# A minibinder against a helical patch of a nuclease

A lone tryptophan sits among the arginines, alanines and other side chains of this mostly helical site on a nuclease. The binder facing it is a 63-residue minibinder that presents two helices to the target.

Target sequence: MNITRNLLHEWYHGGARTPADVQRLAQENLGLTLTAEKVKKILEDQIPLEQWYQTRIMAAIRQLYPEAFVRKIAAGVYSERGFPDVLVIIDGLYIGLEIKRPFLGKPTPLQLDTIEAIKRAGGTARVVCLPEEAVEAIEYATAGL

Starting binder: MNREQISLALEVIGILAKRADDGQMTEDDAARVLQYWVNAIKEAGPNVDPVRREFQAYLRATQ

Computed backbone of the complex, before any changes:
Amino acid sequence: MNITRNLLHEWYHGGARTPADVQRLAQENLGLTLTAEKVKKILEDQIPLEQWYQTRIMAAIRQLYPEAFVRKIAAGVYSERGFPDVLVIIDGLYIGLEIKRPFLGKPTPLQLDTIEAIKRAGGTARVVCLPEEAVEAIEYATAGL
Amino acid sequence: MNREQISLALEVIGILAKRADDGQMTEDDAARVLQYWVNAIKEAGPNVDPVRREFQAYLRATQ
Repeated sequence: MNITRNLLHEWYHGGARTPADVQRLAQENLGLTLTAEKVKKILEDQIPLEQWYQTRIMAAIRQLYPEAFVRKIAAGVYSERGFPDVLVIIDGLYIGLEIKRPFLGKPTPLQLDTIEAIKRAGGTARVVCLPEEAVEAIEYATAGL
Repeated sequence: MNREQISLALEVIGILAKRADDGQMTEDDAARVLQYWVNAIKEAGPNVDPVRREFQAYLRATQ
């Protein structure tokens, strides 16, 4: 039995979020009893780096919302201040997307603080891993239009 | 769009992008076809099954 990237993404779509979820699903669905260490190694081996997800998310947004302004925020002072990685503007609405690897990526406290500040100002900001979540964030932001 | 509509739209995007990358469609044609199917998905509302079947029939007819 192999726990592949595709299976892990399927489990993520089904609601799995943590390495402990993967450990549980490996036992329940595959009969595999894995240590936490082994689960972490599988995730590190199988889950692509953050850039892989960013590329897919940005492409999906551009194709589904051709009117959108989409930019990656360059590394530097703004990223050190916790600004979301991807800027989206649609109909004058700001959507900030912080891209993380499923199961492994954690937003920093500064990133979370910045997300909350954006929301208090009336914008939309979310931590996302997969294109579905990014599109859901945009649909949420534009629901009143 | 609800989750089912979003999921289908992303499937359509992936398939049409691959066809354009493989040279089976121009990028302009893929964009126009994408707009058609996204609109159909939005109009289908919460039950996307009929539109999904129509899209699959379209794929078979255009291979």

All structures and effects described here come from computation, and none was measured by experiment.

In the starting model, binder helix 1 lays I6 against target E132, V135 and E136, L10 against P131 and E132, and I13 against Q63 and L64. From helix 2, L34 meets target Q63 and V38 meets L64. At the binder's N-terminus, the M1 backbone hydrogen-bonds to target E139, and R3 forms a salt bridge with target E136. Each candidate is made from the best design so far, the working design, and compared with it.

## Along the face of helix 1

The predicted effect of A17Y on binding is detrimental. Binder A17 has no steady contact with the target, and with tyrosine there the binder cannot be placed with confidence. The ring may be hard to accommodate in this arrangement, but there are no reliable contacts to confirm that. Alanine stays.

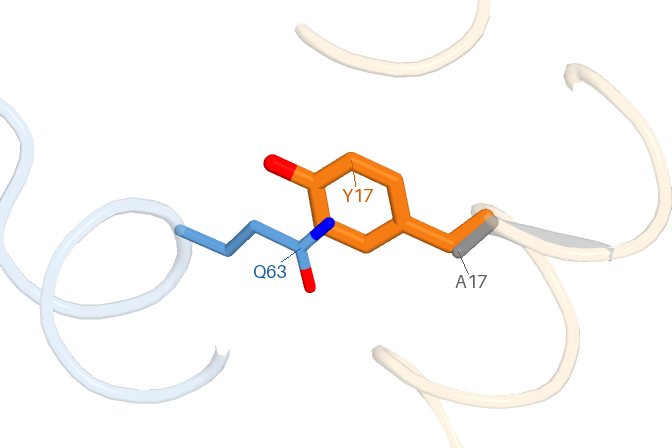
A17Y laid onto the earlier design's pose near target Q63, with the old side chain gray, the new one orange and the target's residues blue. The close-ups each come from a single predicted structure, whose polar contacts are dashed; some don't hold up in repeat predictions, and the text doesn't count them.

Swapped into the working design, I13V makes little difference to modelled binding. Valine is one carbon shorter but rests on the same target residues, Q63 and L64. Binder L10 picks up a contact with L64 as V38 loses one, so the packing seems simply to redistribute. The working design keeps isoleucine.

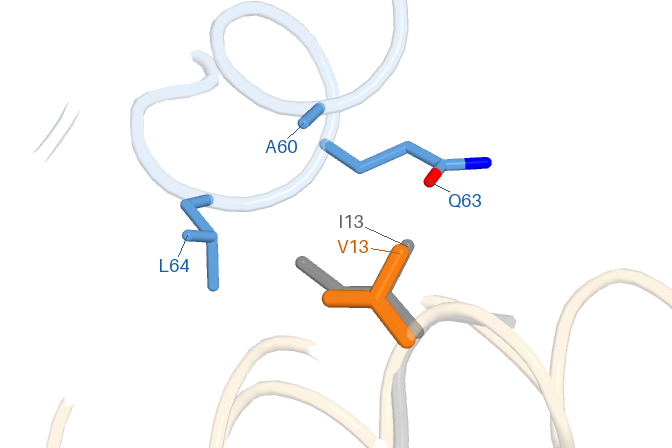
I13V with target A60, Q63 and L64.

One would expect the candidate carrying M1N and L10Y to bind far more weakly. Where binder M1 held target E139 and L10 lay on P131 and E132, there is now no dependable pose. Tyrosine could be too bulky for the leucine's place, but the two replacements cannot be judged separately. Neither is kept.

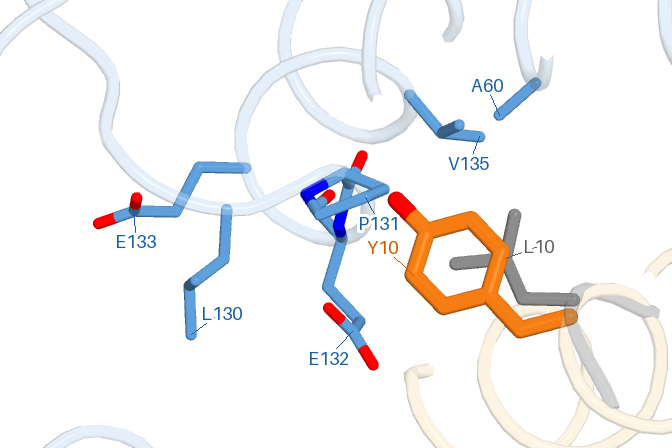
L10Y laid onto the earlier design's pose, among target residues including A60, P131, E132 and V135.

Together, K18D and K42R make a much better predicted binder. Neither lysine had a steady partner. Now D18, on helix 1, forms salt bridges with target R5 and R56, while R42, on helix 2, hydrogen-bonds to the backbone of target Q63. Exchanging a positive charge for a negative one suits a pair of arginines, and arginine's long side chain is well equipped to donate to a backbone carbonyl, although the gain cannot be assigned to either replacement alone.

The pose also shifts. Binder L10 gains target V135, I13 gains A60 and A17 comes to rest on R56, while I6 leaves E132 and the polar links from M1 to E139 and R3 to E136 disappear. This candidate becomes the working design.

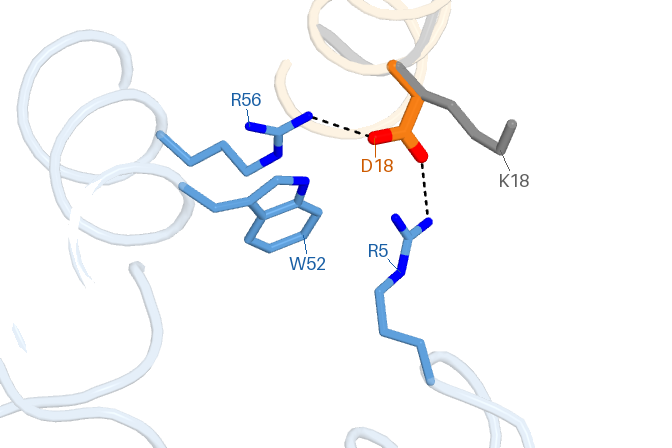
K18D with target R5, W52 and R56, the old binder laid onto the new pose.

## Around target W52 and R56

Computed affinity after D21Y stands far below that of the working design. In the shifted pose, binder D21 on helix 1 makes its own salt bridge with target R56. Tyrosine only grazes W52 and R56, so it apparently gives up the charge pair without finding useful packing in return.

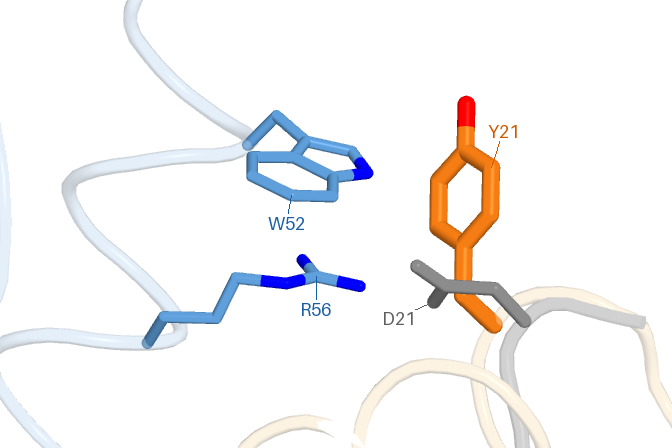
D21Y with target W52 and R56.

Swapping in M1V and D21E is predicted to leave a much weaker binder. M1, which now lies against target L64, gives way to a valine with no steady contact. Binder E21 keeps the salt bridge to R56 and adds a hydrogen bond to W52, and I13 gains target A59. These contacts do not readily explain so large a loss. The missing methionine or the longer, more flexible acid could be responsible, and neither replacement goes forward.

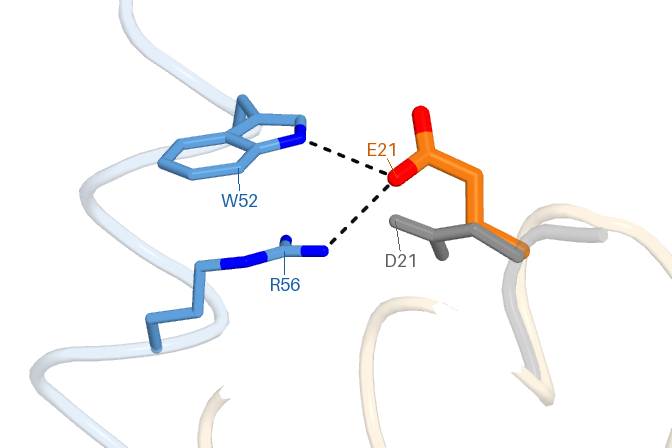
D21E with target W52 and R56.

The modelled effect of D18Y is strongly detrimental. Binder D18 bridged target R5 and R56, and with tyrosine in its place the pose becomes uncertain. Since this is a single replacement, it suggests that the aspartate does much to hold the binder in position.

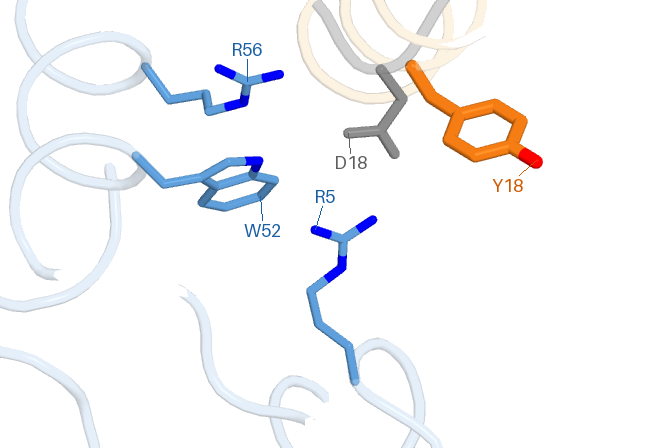
D18Y with target R5, W52 and R56.

## Along the target helix from Q63 to T55

Introduced into the working design, Q35N leaves predicted binding essentially unaltered. Both amides, projecting from binder helix 2, only brush target Q63, so shortening the side chain probably has little to disturb. Glutamine stays.

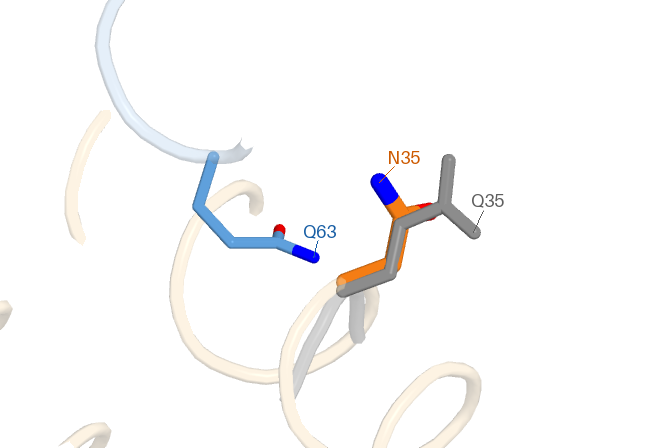
Q35N with target Q63.

A17Y, tried on the present working design, would be expected to bind more tightly. Alanine touched only target R56, whereas tyrosine spreads across T55, R56 and A59, and binder D21 gains a hydrogen bond to W52. The same replacement was unfavorable in the starting design, where position 17 had no steady contact. The likely difference is the pose that came with K18D and K42R, which offers the ring a surface to lie on. Y17 is carried forward.

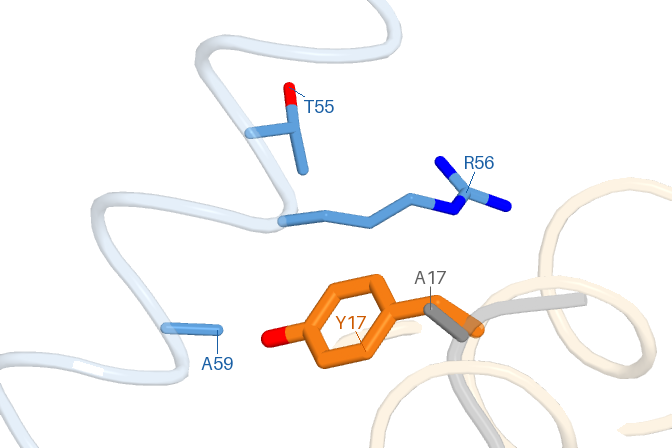
A17Y with target T55, R56 and A59.

## The two ends of helix 1

Relative to the working design, D18R makes a far poorer predicted binder. The salt bridges from position 18 to target R5 and R56 are exchanged for a contact with target N6, and binder Y17 loses T55. Other binder acids step in: D21 pairs with R5 and leans on W52, and E27 pairs with R56. That seems too little to offset putting a positive charge near two arginines.

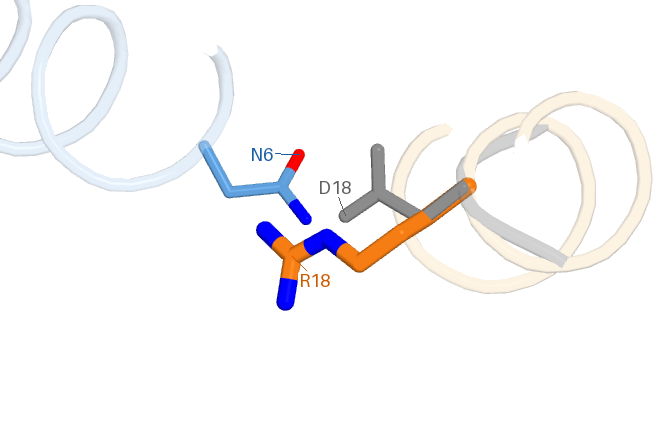
D18R with target N6, the old binder laid onto the new pose.

With Y17Q and D21T, computed affinity falls far below that of the working design. Glutamine touches target R56 and hydrogen-bonds to its backbone, but does not cover T55 or A59. Threonine rests on W52 and offers R56 a neutral hydrogen bond in place of a salt bridge. Elsewhere, binder D22 takes over target R5 from D18, L34 leaves Q63, and I6 and I13 gain E139 and L64 respectively. Losing the ring, the charge or both could account for the drop.

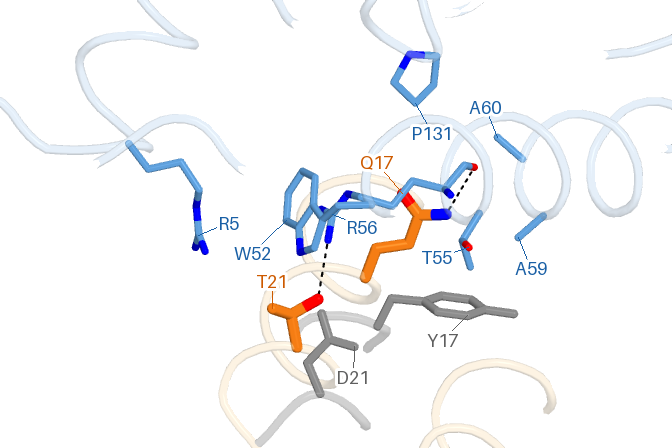
Y17Q and D21T among target residues including R5, W52, T55, R56 and A59.

Swapping in I6Q leaves the binder much weaker in the prediction. Isoleucine, near the start of helix 1, sat against target V135, while glutamine hydrogen-bonds to E139 instead. A polar bond that must compete with water is probably poor compensation for the nonpolar contact.

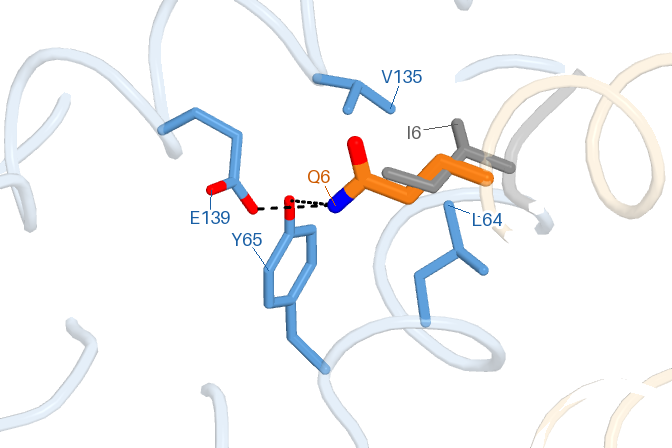
I6Q with target L64, Y65, V135 and E139.

The effect of D21V on predicted binding is severely detrimental. Aspartate engaged both target W52 and R56, and valine holds neither. The losses spread: binder D18 lets go of R5, M1 of L64, and R42 of the Q63 backbone. This suggests that D21 helps seat the whole binder, and it fits the poor showing of every candidate that replaced it.

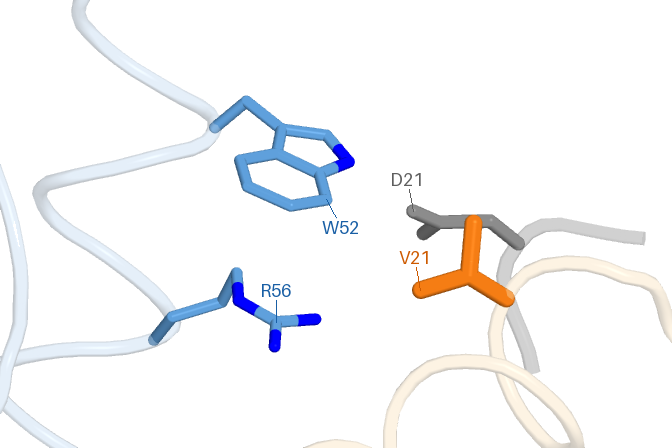
D21V with target W52 and R56.

Placed in the working design, M1Y sharply impairs modelled binding. Tyrosine in this terminal loop keeps methionine's contact with target L64 and even adds a hydrogen bond to that residue's backbone. The contacts do not explain the result, and methionine stays.

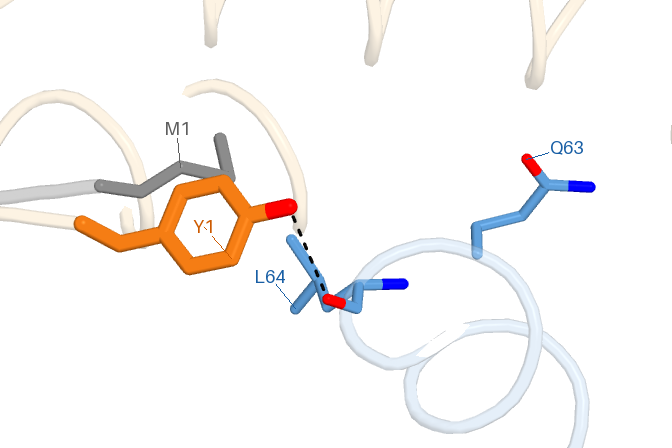
M1Y with target Q63 and L64.

One would expect the candidate with Y17E and D18Y to bind far more weakly. Glutamate trades the ring's packing on target T55, R56 and A59 for a hydrogen bond to Q63, and Y18 finds no steady partner in place of R5 and R56. The pose moves, and binder D21 loses its bond to W52. The pair still consists of an acid and a tyrosine, so their placement appears to matter more than overall charge.

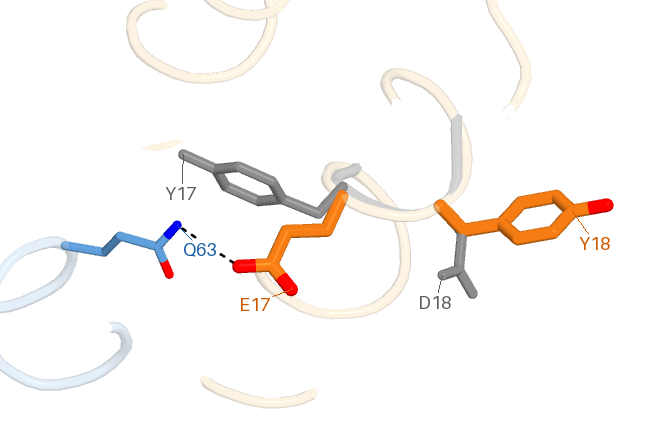
Y17E and D18Y with target Q63, the old binder laid onto the new pose.

Y17W with D18E also makes a much poorer predicted binder than the working design. Tryptophan retains only target A59 from the tyrosine's footprint, and glutamate skims target N6 instead of pairing with the arginines. Binder R42 gains a hydrogen bond to the L64 backbone, while L10 loses P131. Both replacements preserve the class of side chain, which points to a need for the proper size and reach at one or both positions.

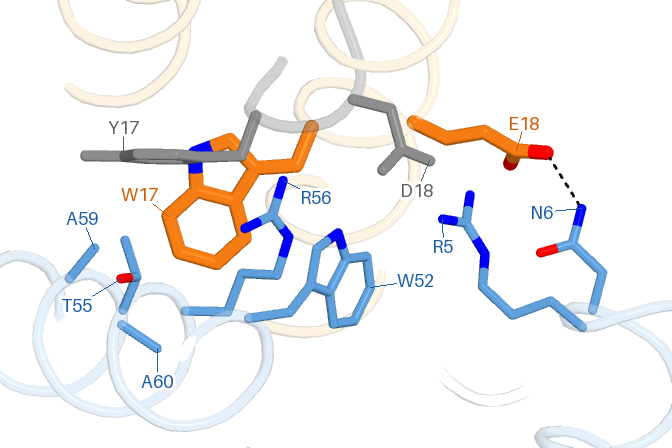
Y17W and D18E among target residues including R5, N6, T55, R56 and A59.

## Helix 2 and target Q63

Computed affinity after L34A stands above that of the working design. Leucine lay against target Q63, which alanine hardly reaches, but binder I13 now packs against that glutamine and the backbone of binder A31 hydrogen-bonds to it. Removing bulk plausibly lets Q63 settle closer to the two binder helices. The replacement is kept.

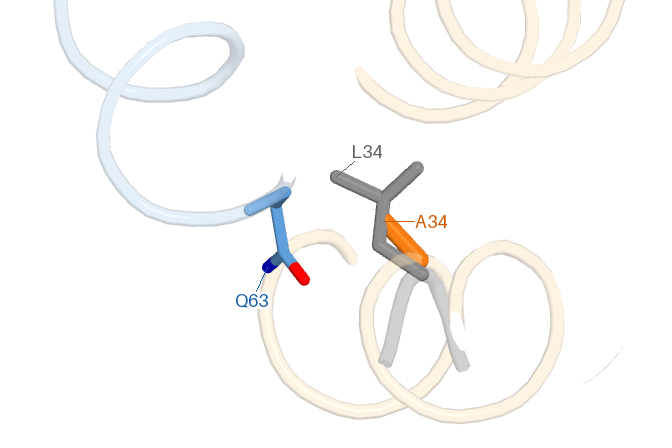
L34A with target Q63.

## The assembled interface

The best design overall carries A17Y, K18D, L34A and K42R. It is predicted to bind far better than the start, and its interface is modelled with confidence.

Final binder: MNREQISLALEVIGILYDRADDGQMTEDDAARVAQYWVNAIREAGPNVDPVRREFQAYLRATQ

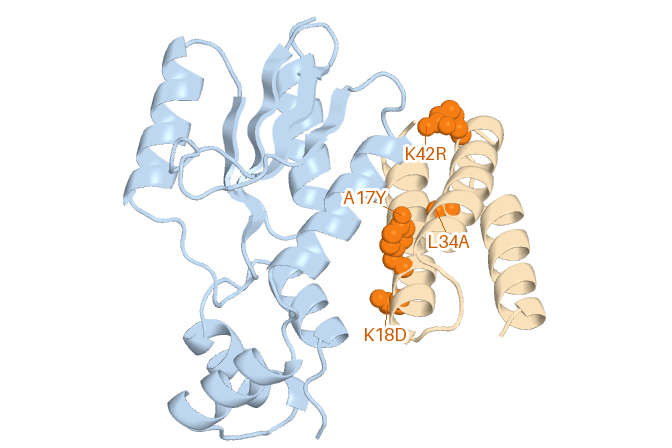
The whole final complex, with the target pale blue, the binder pale orange and the side chains that differ from the start as orange spheres.

The predictions favor short acids at binder positions 18 and 21, with D18 bridging target R5 and R56 and D21 engaging R56 and W52. Once the binder sits in that pose, they favor tyrosine at 17, lying across target T55, R56 and A59.

Toward the binder's N-terminus, the preferred contacts are nonpolar: M1 on target L64, I6 on V135, L10 among L64, P131, E132 and V135, and I13 on A60 and Q63. Valine served about as well at 13 in the starting design. Helix 2 gathers around target Q63, with a small residue at 34, packing from V38, hydrogen bonds from the backbones of A31 and Q35, and R42 reaching the target's backbone, though that arginine was never tested alone.

The predictions argue against a positive or aromatic residue at 18, an uncharged one at 21, glutamine at 6 and tyrosine at 1. Lengthening either aspartate to glutamate also looks risky, although each was tried only alongside another replacement. Above all, they disfavor giving up the salt bridges to target R5 and R56, or a well-placed nonpolar contact, for the sake of a new hydrogen bond.